Mutating an antibody Fv against ATP synthase subunit F

The starting design was an antibody Fv modelled against subunit F of the A-type ATP synthase from Methanococcoides burtonii, sitting across two helical stretches and their neighbouring loops. All structures and binding outcomes here were computed, and none was tested experimentally.

Target: MELAVVGSSEFVTGFRLAGIKKIYEAKSDELESVVTKVLKDSDVGIFVIHEDDFNKLPEILRDTLSESVDPTVVTLGGTGESSNLREKIKQSVGVDLWK

Starting design: VH: EVQLVESGGGLVQPGGSLRLSCAASGFTFSKHYMNWVRQAPGKGLEWVGEIRKKASGYTTHYAESVKGRFTISRDDSKNSLYLQMNSLKTEDTAVYYCARLVIVLTRDVPFQIYLDPWGQGTTVTVSS VL: DIVMTQTPLSLSVTPGQPASISCKSSQSLSEFQQLLARNWVLQKPGQSPQRLIYEKSNRLSGVPDRFSGSGSGTDFTLKISRVEAEDVGVYYCMQLGYPPTFGQGTKLEIK

Structure prediction before any mutation:
């Protein structure tokens, strides 16, 4: 089970520095396709996306993400500050993935 | 058994109104988008509109040909979908089907999205 | 709007022979739009439409193994490896993006 992150360069940089391997930089016009590819990836157990990017997706895809159990989908708000990142993921999945 | 049953069709004059119902059973109705699709005599299938689920704010979308005249609603407590048709035209003559949108995201089968089931249809005839 | 164009519109097949129906979208499709376009329904004479095909490995009940769907980009194909008498009817491809649209239908008959 791996963690995947989709988003802008600014959003994904904190995750890359935290050692996350599956990083998908995507412009707004690429989001739909990249998210679809990540959902098809059987190795991904946790899927992270910024709430602003999430809200740009077609509603069917947003509903799919919101109801998904495997992968578990985490939407992060605000600026995506790296100081909050570990705690927000821990709250969402119930375990600390960095330990 | 998952089932959809339409009702309320009939003969109506141009300019008239009619309300169709679709009774759902065998699944959690509130968790699915619902669609209306129609078929004019001897013609192909034409999408009429959709209503999304409660979690999505019950938003609706319509084909341009019916926008402003047709209204889709649902009552999740009664497992029922409705189509209110106003200002009916002869071009609205068709068999009307309801259909459930299904989203499948599991590790066992490919990611897919489809309409299943379809109801048996109810016939609307708009004629002088 | 995305137009789905089916070919052929009519098909007459000897029982036991294969059949193939093609559906093409009017524009390039994203990965998600392609997933929404991998949809086929069959309307048997006097009946309502019924779902036929989902992605490649057909494990859902009610769809015989002899039906298979494929396609990517703008081109989608429904294949029947051995046509049987019960397969007669009109086949529609459809895409479920906004607004949903259907192909014109392909009428399959037994020769």
């Amino acid at each position: 089970m791996e963690l995947a992150v989709v988003g802008s360069s600014e959003f994904v940089t904190g995750f890359r520095l935290a050692g996350i391997k599956k990083i998908y930089e995507a412009k707004s016009d690429e989001l739909e396709s990249v998210v679809t590819k990540v959902l098809k990836d059987s190795d991904v157990g946790i899927f992270v996306i910024h709430e602003d990017d999430f809200n740009k997706l077609p509603e069917i895809l947003r509903d799919t993400l919101s109801e998904s159990v495997d992968p578990t989908v985490v939407t992060l708000g605000g600026t995506g500050e790296s100081s909050n990142l570990r705690e927000k993921i821990k709250q969402s999945v119930g375990v600390d993935l960095w330990k | 058994e998952v089932q959809l049953v339409e009702s309320g069709g009939g003969l109506v004059q141009p300019g008239g109104s009619l309300r169709l119902s679709c009774a759902a059973s065998g699944f959690t109705f509130s968790k699915h988008y619902m669609n209306w699709v129609r078929q004019a005599p001897g013609k192909g299938l034409e999408w009429v509109g959709e209503i999304r689920k409660k979690a999505s704010g019950y938003t609706t979308h319509y084909a341009e040909s019916v926008k402003g005249r047709f209204t889709i609603s649902r009552d999740d407590s009664k497992n029922s979908l409705y189509l209110q048709m106003n200002s009916l035209k002869t071009e609205d003559t068709a068999v009307y089907y309801c259909a459930r949108l299904v989203i499948v995201l599991t590790r066992d089968v490919p990611f897919q999205i489809y309409l299943d089931p379809w109801g048996q249809g109810t016939t609307v005839t708009v004629s002088s | 709007d995305i137009v789905m164009t089916q070919t052929p519109l009519s098909l007459s097949v000897t029982p036991g022979q294969p059949a193939s129906i093609s559906c093409k979208s009017s524009q390039s499709l994203s990965e998600f739009q392609q997933l929404l376009a991998r949809n086929w329904v069959l309307q048997k004479p006097g009946q309502s439409p019924q779902r036929l095909i989902y992605e490649k490995s057909n494990r859902l009940s009610g769809v015989p193994d002899r039906f298979s769907g494929s396609g990517s980009g703008t081109d989608f194909t429904l294949k029947i490896s051995r046509v049987e008498a019960e397969d007669v009817g009109v086949y529609y491809c459809m895409q479920l993006g906004y607004p949903p649209t259907f192909g014109q239908g392909t009428k399959l008959e037994i020769k």

Binder residues are marked HC (heavy chain) or LC (light chain), and unmarked residues belong to the target. Numbering is sequential along each chain.

HC Y33 in CDR-H1 lay against I60 and hydrogen-bonded to D63. In CDR-H2, HC R52 formed a salt bridge with E59, HC K53 paired with D63 and E67, and HC S56 hydrogen-bonded to E59 and D63. In CDR-H3, HC I103, HC L105 and HC F111 together covered L39, I60 and T64, while HC R107 reached D70. From CDR-L1, LC S30 hydrogen-bonded to E32, LC E31 paired with K40, and LC F32 rested on E32, P58, I60 and L61. This design was the first reference, and any variant that bettered the reference replaced it.

The HC K54R + HC L115F variant showed poorer predicted binding. Neither position touched the target consistently, before or after. Elsewhere, HC Y33 lost I60 and HC R107 lost S42 and V44, so the effect may have been indirect.

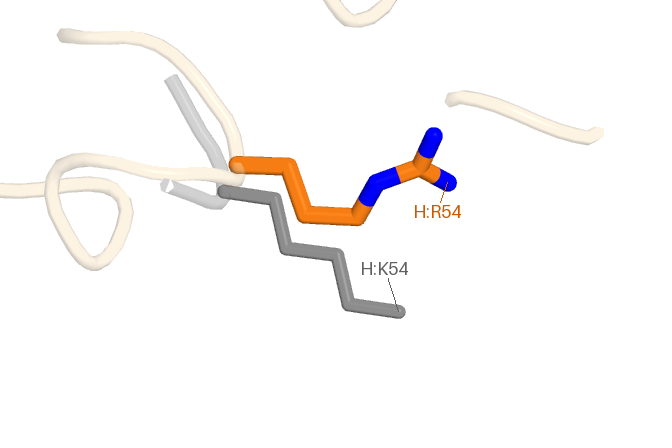
HC K54R, with the old side chain gray and the new one orange; target residues, blue in other close-ups, are too distant to appear. These views use one predicted model apiece and draw its polar contacts as dashes; some don't hold up in repeat predictions, and the text doesn't count them.

For HC L105F + LC E31P, the model expected binding to fall. The phenylalanine added contacts with S68 and P71, but the proline kept only S33, giving up T36, K37 and the salt bridge to K40. Losing an acid beside two lysines plausibly outweighed the extra packing.

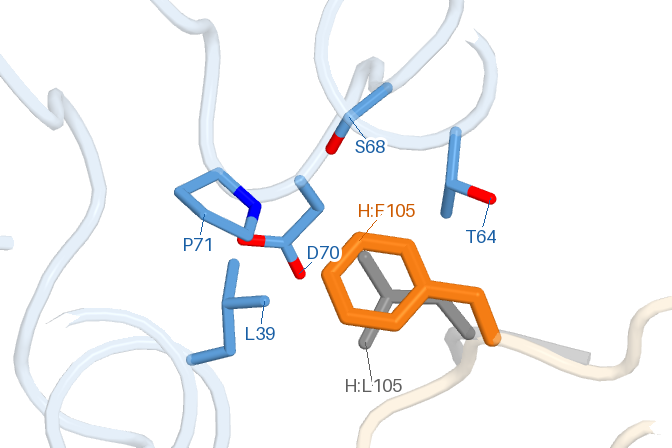
HC L105F with target L39, T64, S68, D70 and P71.

HC L105F + LC R38N was predicted to leave the binder about as able to bind the target. The ring again reached P71, and asparagine removed a positive charge near K40. However, HC I103 lost T64 and HC F111 lost L39, so gains and losses may have cancelled.

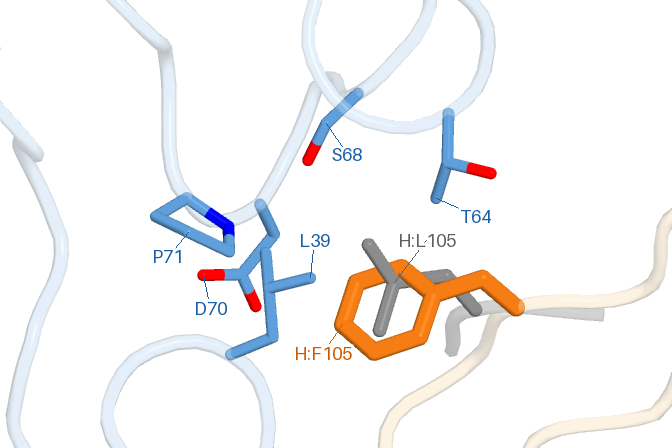
HC L105F among target L39, T64, S68, D70 and P71.

Relative to the reference, HC K53R + HC F111L weakened the modelled association. Arginine preserved the salt bridges to D63 and E67, whereas leucine only grazed L39, L61 and T64. The smaller side chain probably filled this largely nonpolar patch less well.

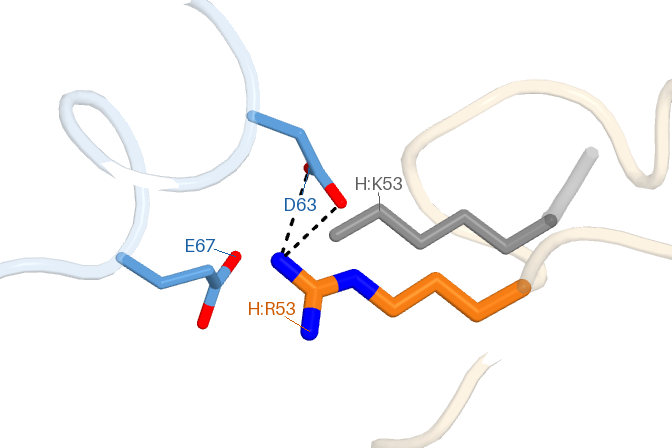
HC K53R with target D63 and E67.

The HC S56N + HC R107K variant showed better predicted binding and became the reference. Asparagine kept serine's hydrogen bonds and also leaned against E59. Lysine retained the D70 salt bridge and the hydrogen bond to the V44 backbone, losing the one to D41. The closer fit at E59 may have helped, but neither mutation was tested alone.

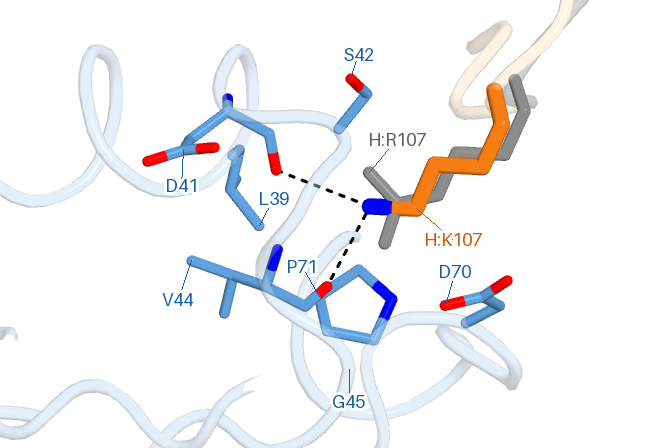
HC R107K with nearby target residues, including D41, S42, V44 and D70.

For HC I103Y, the model expected binding to rise. Isoleucine had touched I60 and T64. Tyrosine kept both, extended to D63 and E67, and hydrogen-bonded to E67. A broad ring with a polar tip seems well suited to a helix that mixes nonpolar and acidic side chains. The mutation was carried forward.

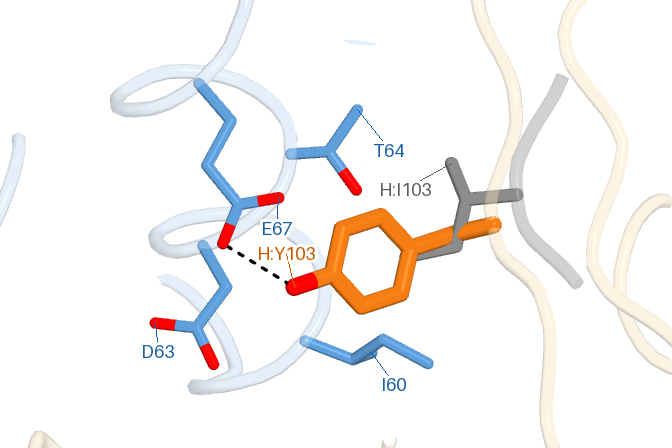
HC I103Y with target I60, D63, T64 and E67.

LC S30K + LC E31Y was predicted to leave the binder far less able to bind. The model could not place it reliably, so the new contacts were unknown. The old residues had supplied a hydrogen bond to E32 and a salt bridge to K40, and a more positive loop may have been unwelcome beside the target's lysines.

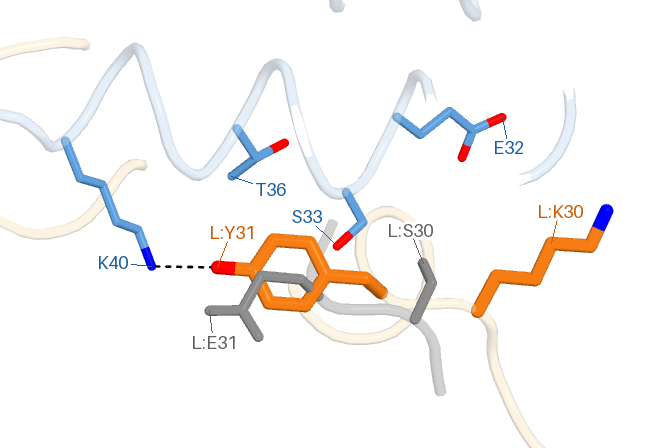
LC S30K + LC E31Y with target E32, S33, T36 and K40.

Compared with the reference, HC I113V + LC F32Y slightly strengthened the predicted association, and both mutations were kept. Valine still touched I60. Tyrosine held E32, P58 and L61 but lost I60, while LC L35 picked up T36. These small shifts offered no clear explanation.

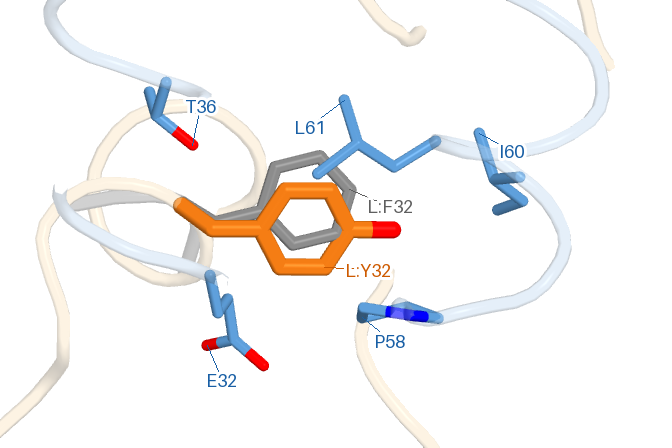
LC F32Y with target E32, T36, P58, I60 and L61.

The HC K53R variant showed essentially unchanged predicted binding. Arginine made the same salt bridges to D63 and E67 and added some packing against D63. Either positive side chain appeared to serve, and lysine stayed.

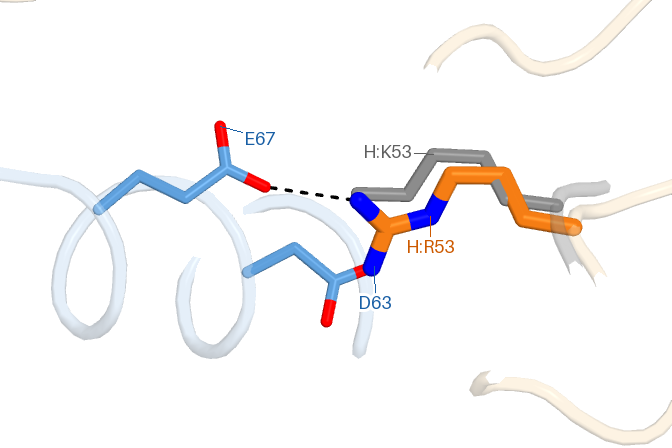
HC K53R beside target D63 and E67.

For HC K53R + HC Y103T, binding was expected to fall. Threonine merely brushed I60 and T64, and the tyrosine's contacts with D63 and E67 disappeared. Since HC K53R alone had made little difference to this reference, the shorter side chain at HC 103 was the likely cause.

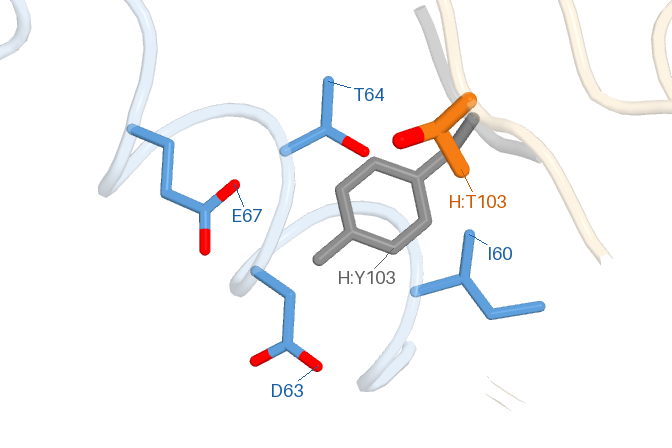
HC Y103T with target I60, D63, T64 and E67.

HC F111L + LC Y32F left the binder less able to bind, according to the model. The restored LC phenylalanine regained I60, but the HC leucine touched only T64, where the ring had also reached L39 and L61. HC L105 lost L39 too, again suggesting an underfilled nonpolar patch.

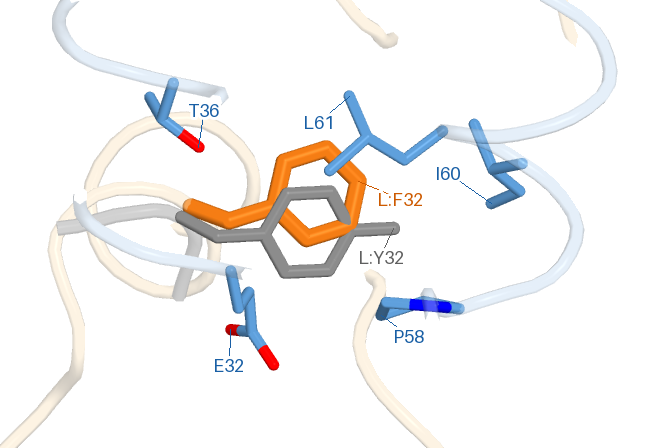
LC Y32F with target E32, T36, P58, I60 and L61.

Relative to the reference, HC Y33V + HC F111L greatly weakened the computed association. Leucine again kept only T64. Valine, short and without a hydroxyl, lost the I60 contact and the hydrogen bond to D63. Nearby, HC K53 lost its D63 salt bridge and HC N56 let go of E59. Disturbing the polar and nonpolar contacts together may explain the size of the drop.

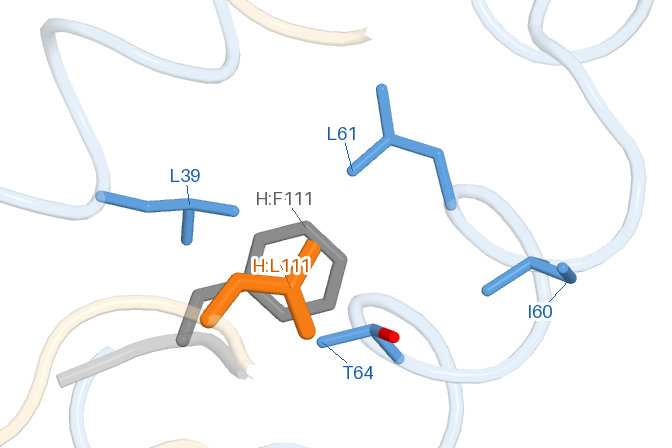
HC F111L with target L39, I60, L61 and T64.

The LC S30N + LC Y32F variant showed better predicted binding. Asparagine kept the hydrogen bond to E32 and added packing against E32 and S33, while LC E31 settled against K40. Phenylalanine touched the same residues as tyrosine had. The contacts hint at a benefit from the larger amide, though the two effects were not separated. This became the reference, returning LC 32 to its starting residue.

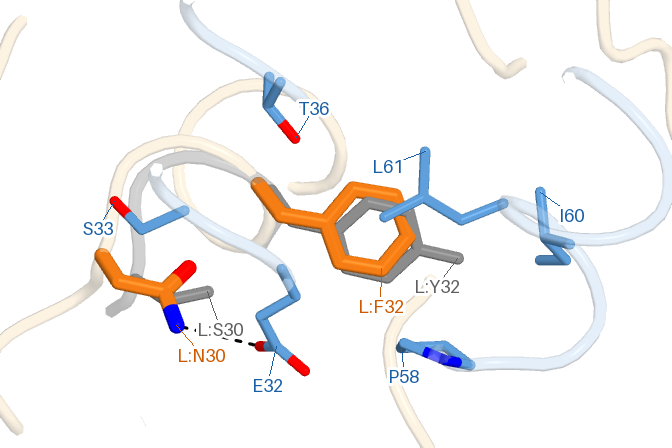
LC S30N + LC Y32F with target E32, S33, T36, P58, I60 and L61.

For HC Y103E + LC E31L, the model expected binding to fall. Glutamate kept only the packing on I60 and placed a negative charge near D63. Leucine held S33 and T36 but lost K37 and the K40 salt bridge. Both changes looked electrostatically unfavorable, and either could have contributed.

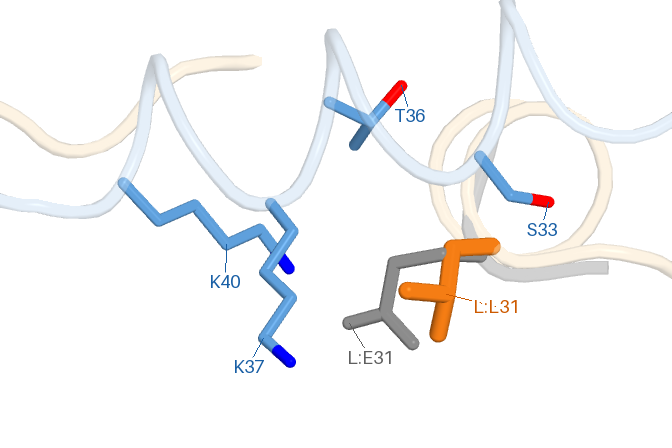
LC E31L with target S33, T36, K37 and K40.

HC F111T + LC N30R was predicted to leave the binder far less able to bind. No dependable arrangement of the complex emerged, so any explanation is tentative. Threonine removed the ring that had covered L39, L61 and T64, and arginine put a long, charged side chain where asparagine had fitted against E32 and S33.

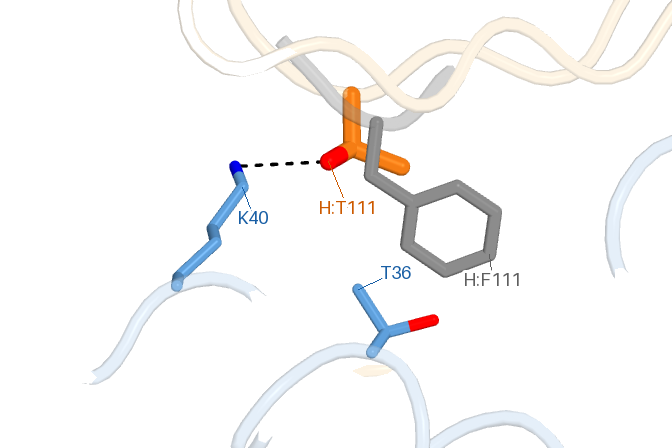
HC F111T, with the old binder laid onto the new pose and target T36 and K40 drawn.

Against the reference, LC F32L + LC R38D made little difference to the predicted association and was not kept. Leucine maintained the contacts with E32, P58 and L61, suggesting that a ring was not essential there. Aspartate removed the like charge near K40 but made no lasting contact of its own.

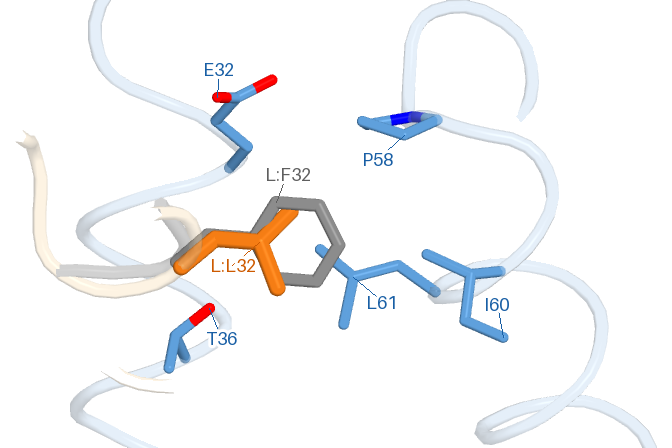
LC F32L with target E32, T36, P58, I60 and L61.

The HC K53H + HC N56Q variant showed poorer predicted binding. Histidine, shorter and mostly uncharged, replaced the salt bridges to D63 and E67 with a hydrogen bond to D63. Glutamine still bonded to D63 but exchanged its E59 hydrogen bond for one to R62. The lost charge pairing was a plausible cause, though glutamine may have shared in it.

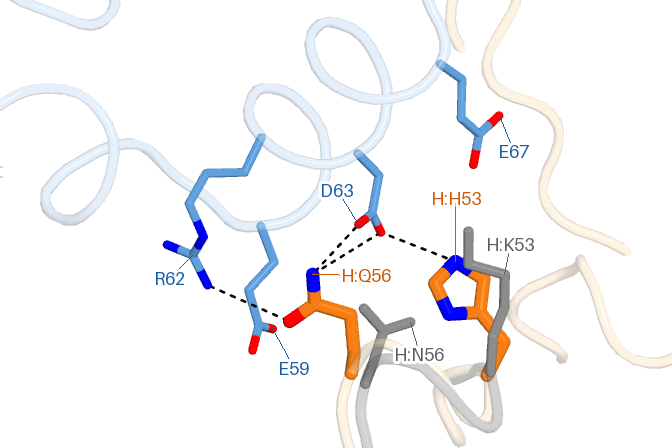
HC K53H + HC N56Q with target E59, R62, D63 and E67.

The best design overall carried HC S56N + HC I103Y + HC R107K + HC I113V + LC S30N. It was predicted to bind far better than the start, with a confidently modelled interface.

Final design: VH: EVQLVESGGGLVQPGGSLRLSCAASGFTFSKHYMNWVRQAPGKGLEWVGEIRKKANGYTTHYAESVKGRFTISRDDSKNSLYLQMNSLKTEDTAVYYCARLVYVLTKDVPFQVYLDPWGQGTTVTVSS VL: DIVMTQTPLSLSVTPGQPASISCKSSQSLNEFQQLLARNWVLQKPGQSPQRLIYEKSNRLSGVPDRFSGSGSGTDFTLKISRVEAEDVGVYYCMQLGYPPTFGQGTKLEIK

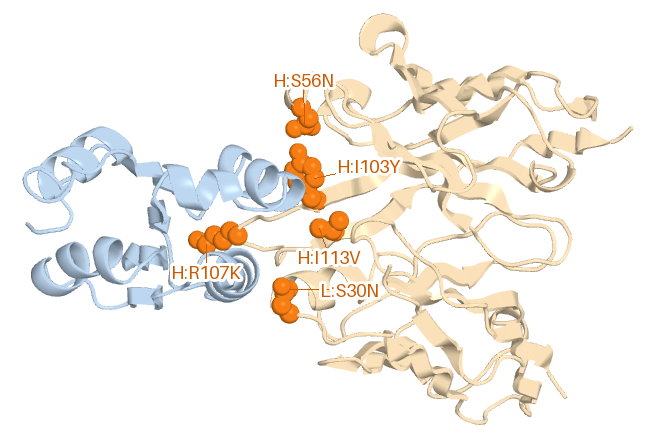
The whole final complex, with the target pale blue, the binder pale orange and the side chains that differ from the start as orange spheres.

Along the target's acidic helix, with E59, D63 and E67, the predictions favor positive charges and hydrogen-bond donors: lysine or arginine at HC 53, alongside HC R52, HC Y33 and HC N56. The clearest preference is for tyrosine at HC 103, which covers I60 and T64 while bonding to E67. Over L39, L61 and T64, they favor phenylalanine at HC 111, next to HC L105. Every variant with a smaller residue at HC 111 fared worse, although each carried a second mutation.

On the other helix, the predictions favor glutamate at LC 31 facing K40 and a compact, neutral hydrogen-bonding residue such as asparagine at LC 30. LC 32 appears tolerant of different bulky, largely nonpolar side chains against P58 and L61. Mostly on the evidence of paired mutations, they argue against shrinking the aromatics at HC 33, HC 103 and HC 111, placing an acid beside D63, removing the charge at HC 53 or LC 31, and putting a long basic residue at LC 30.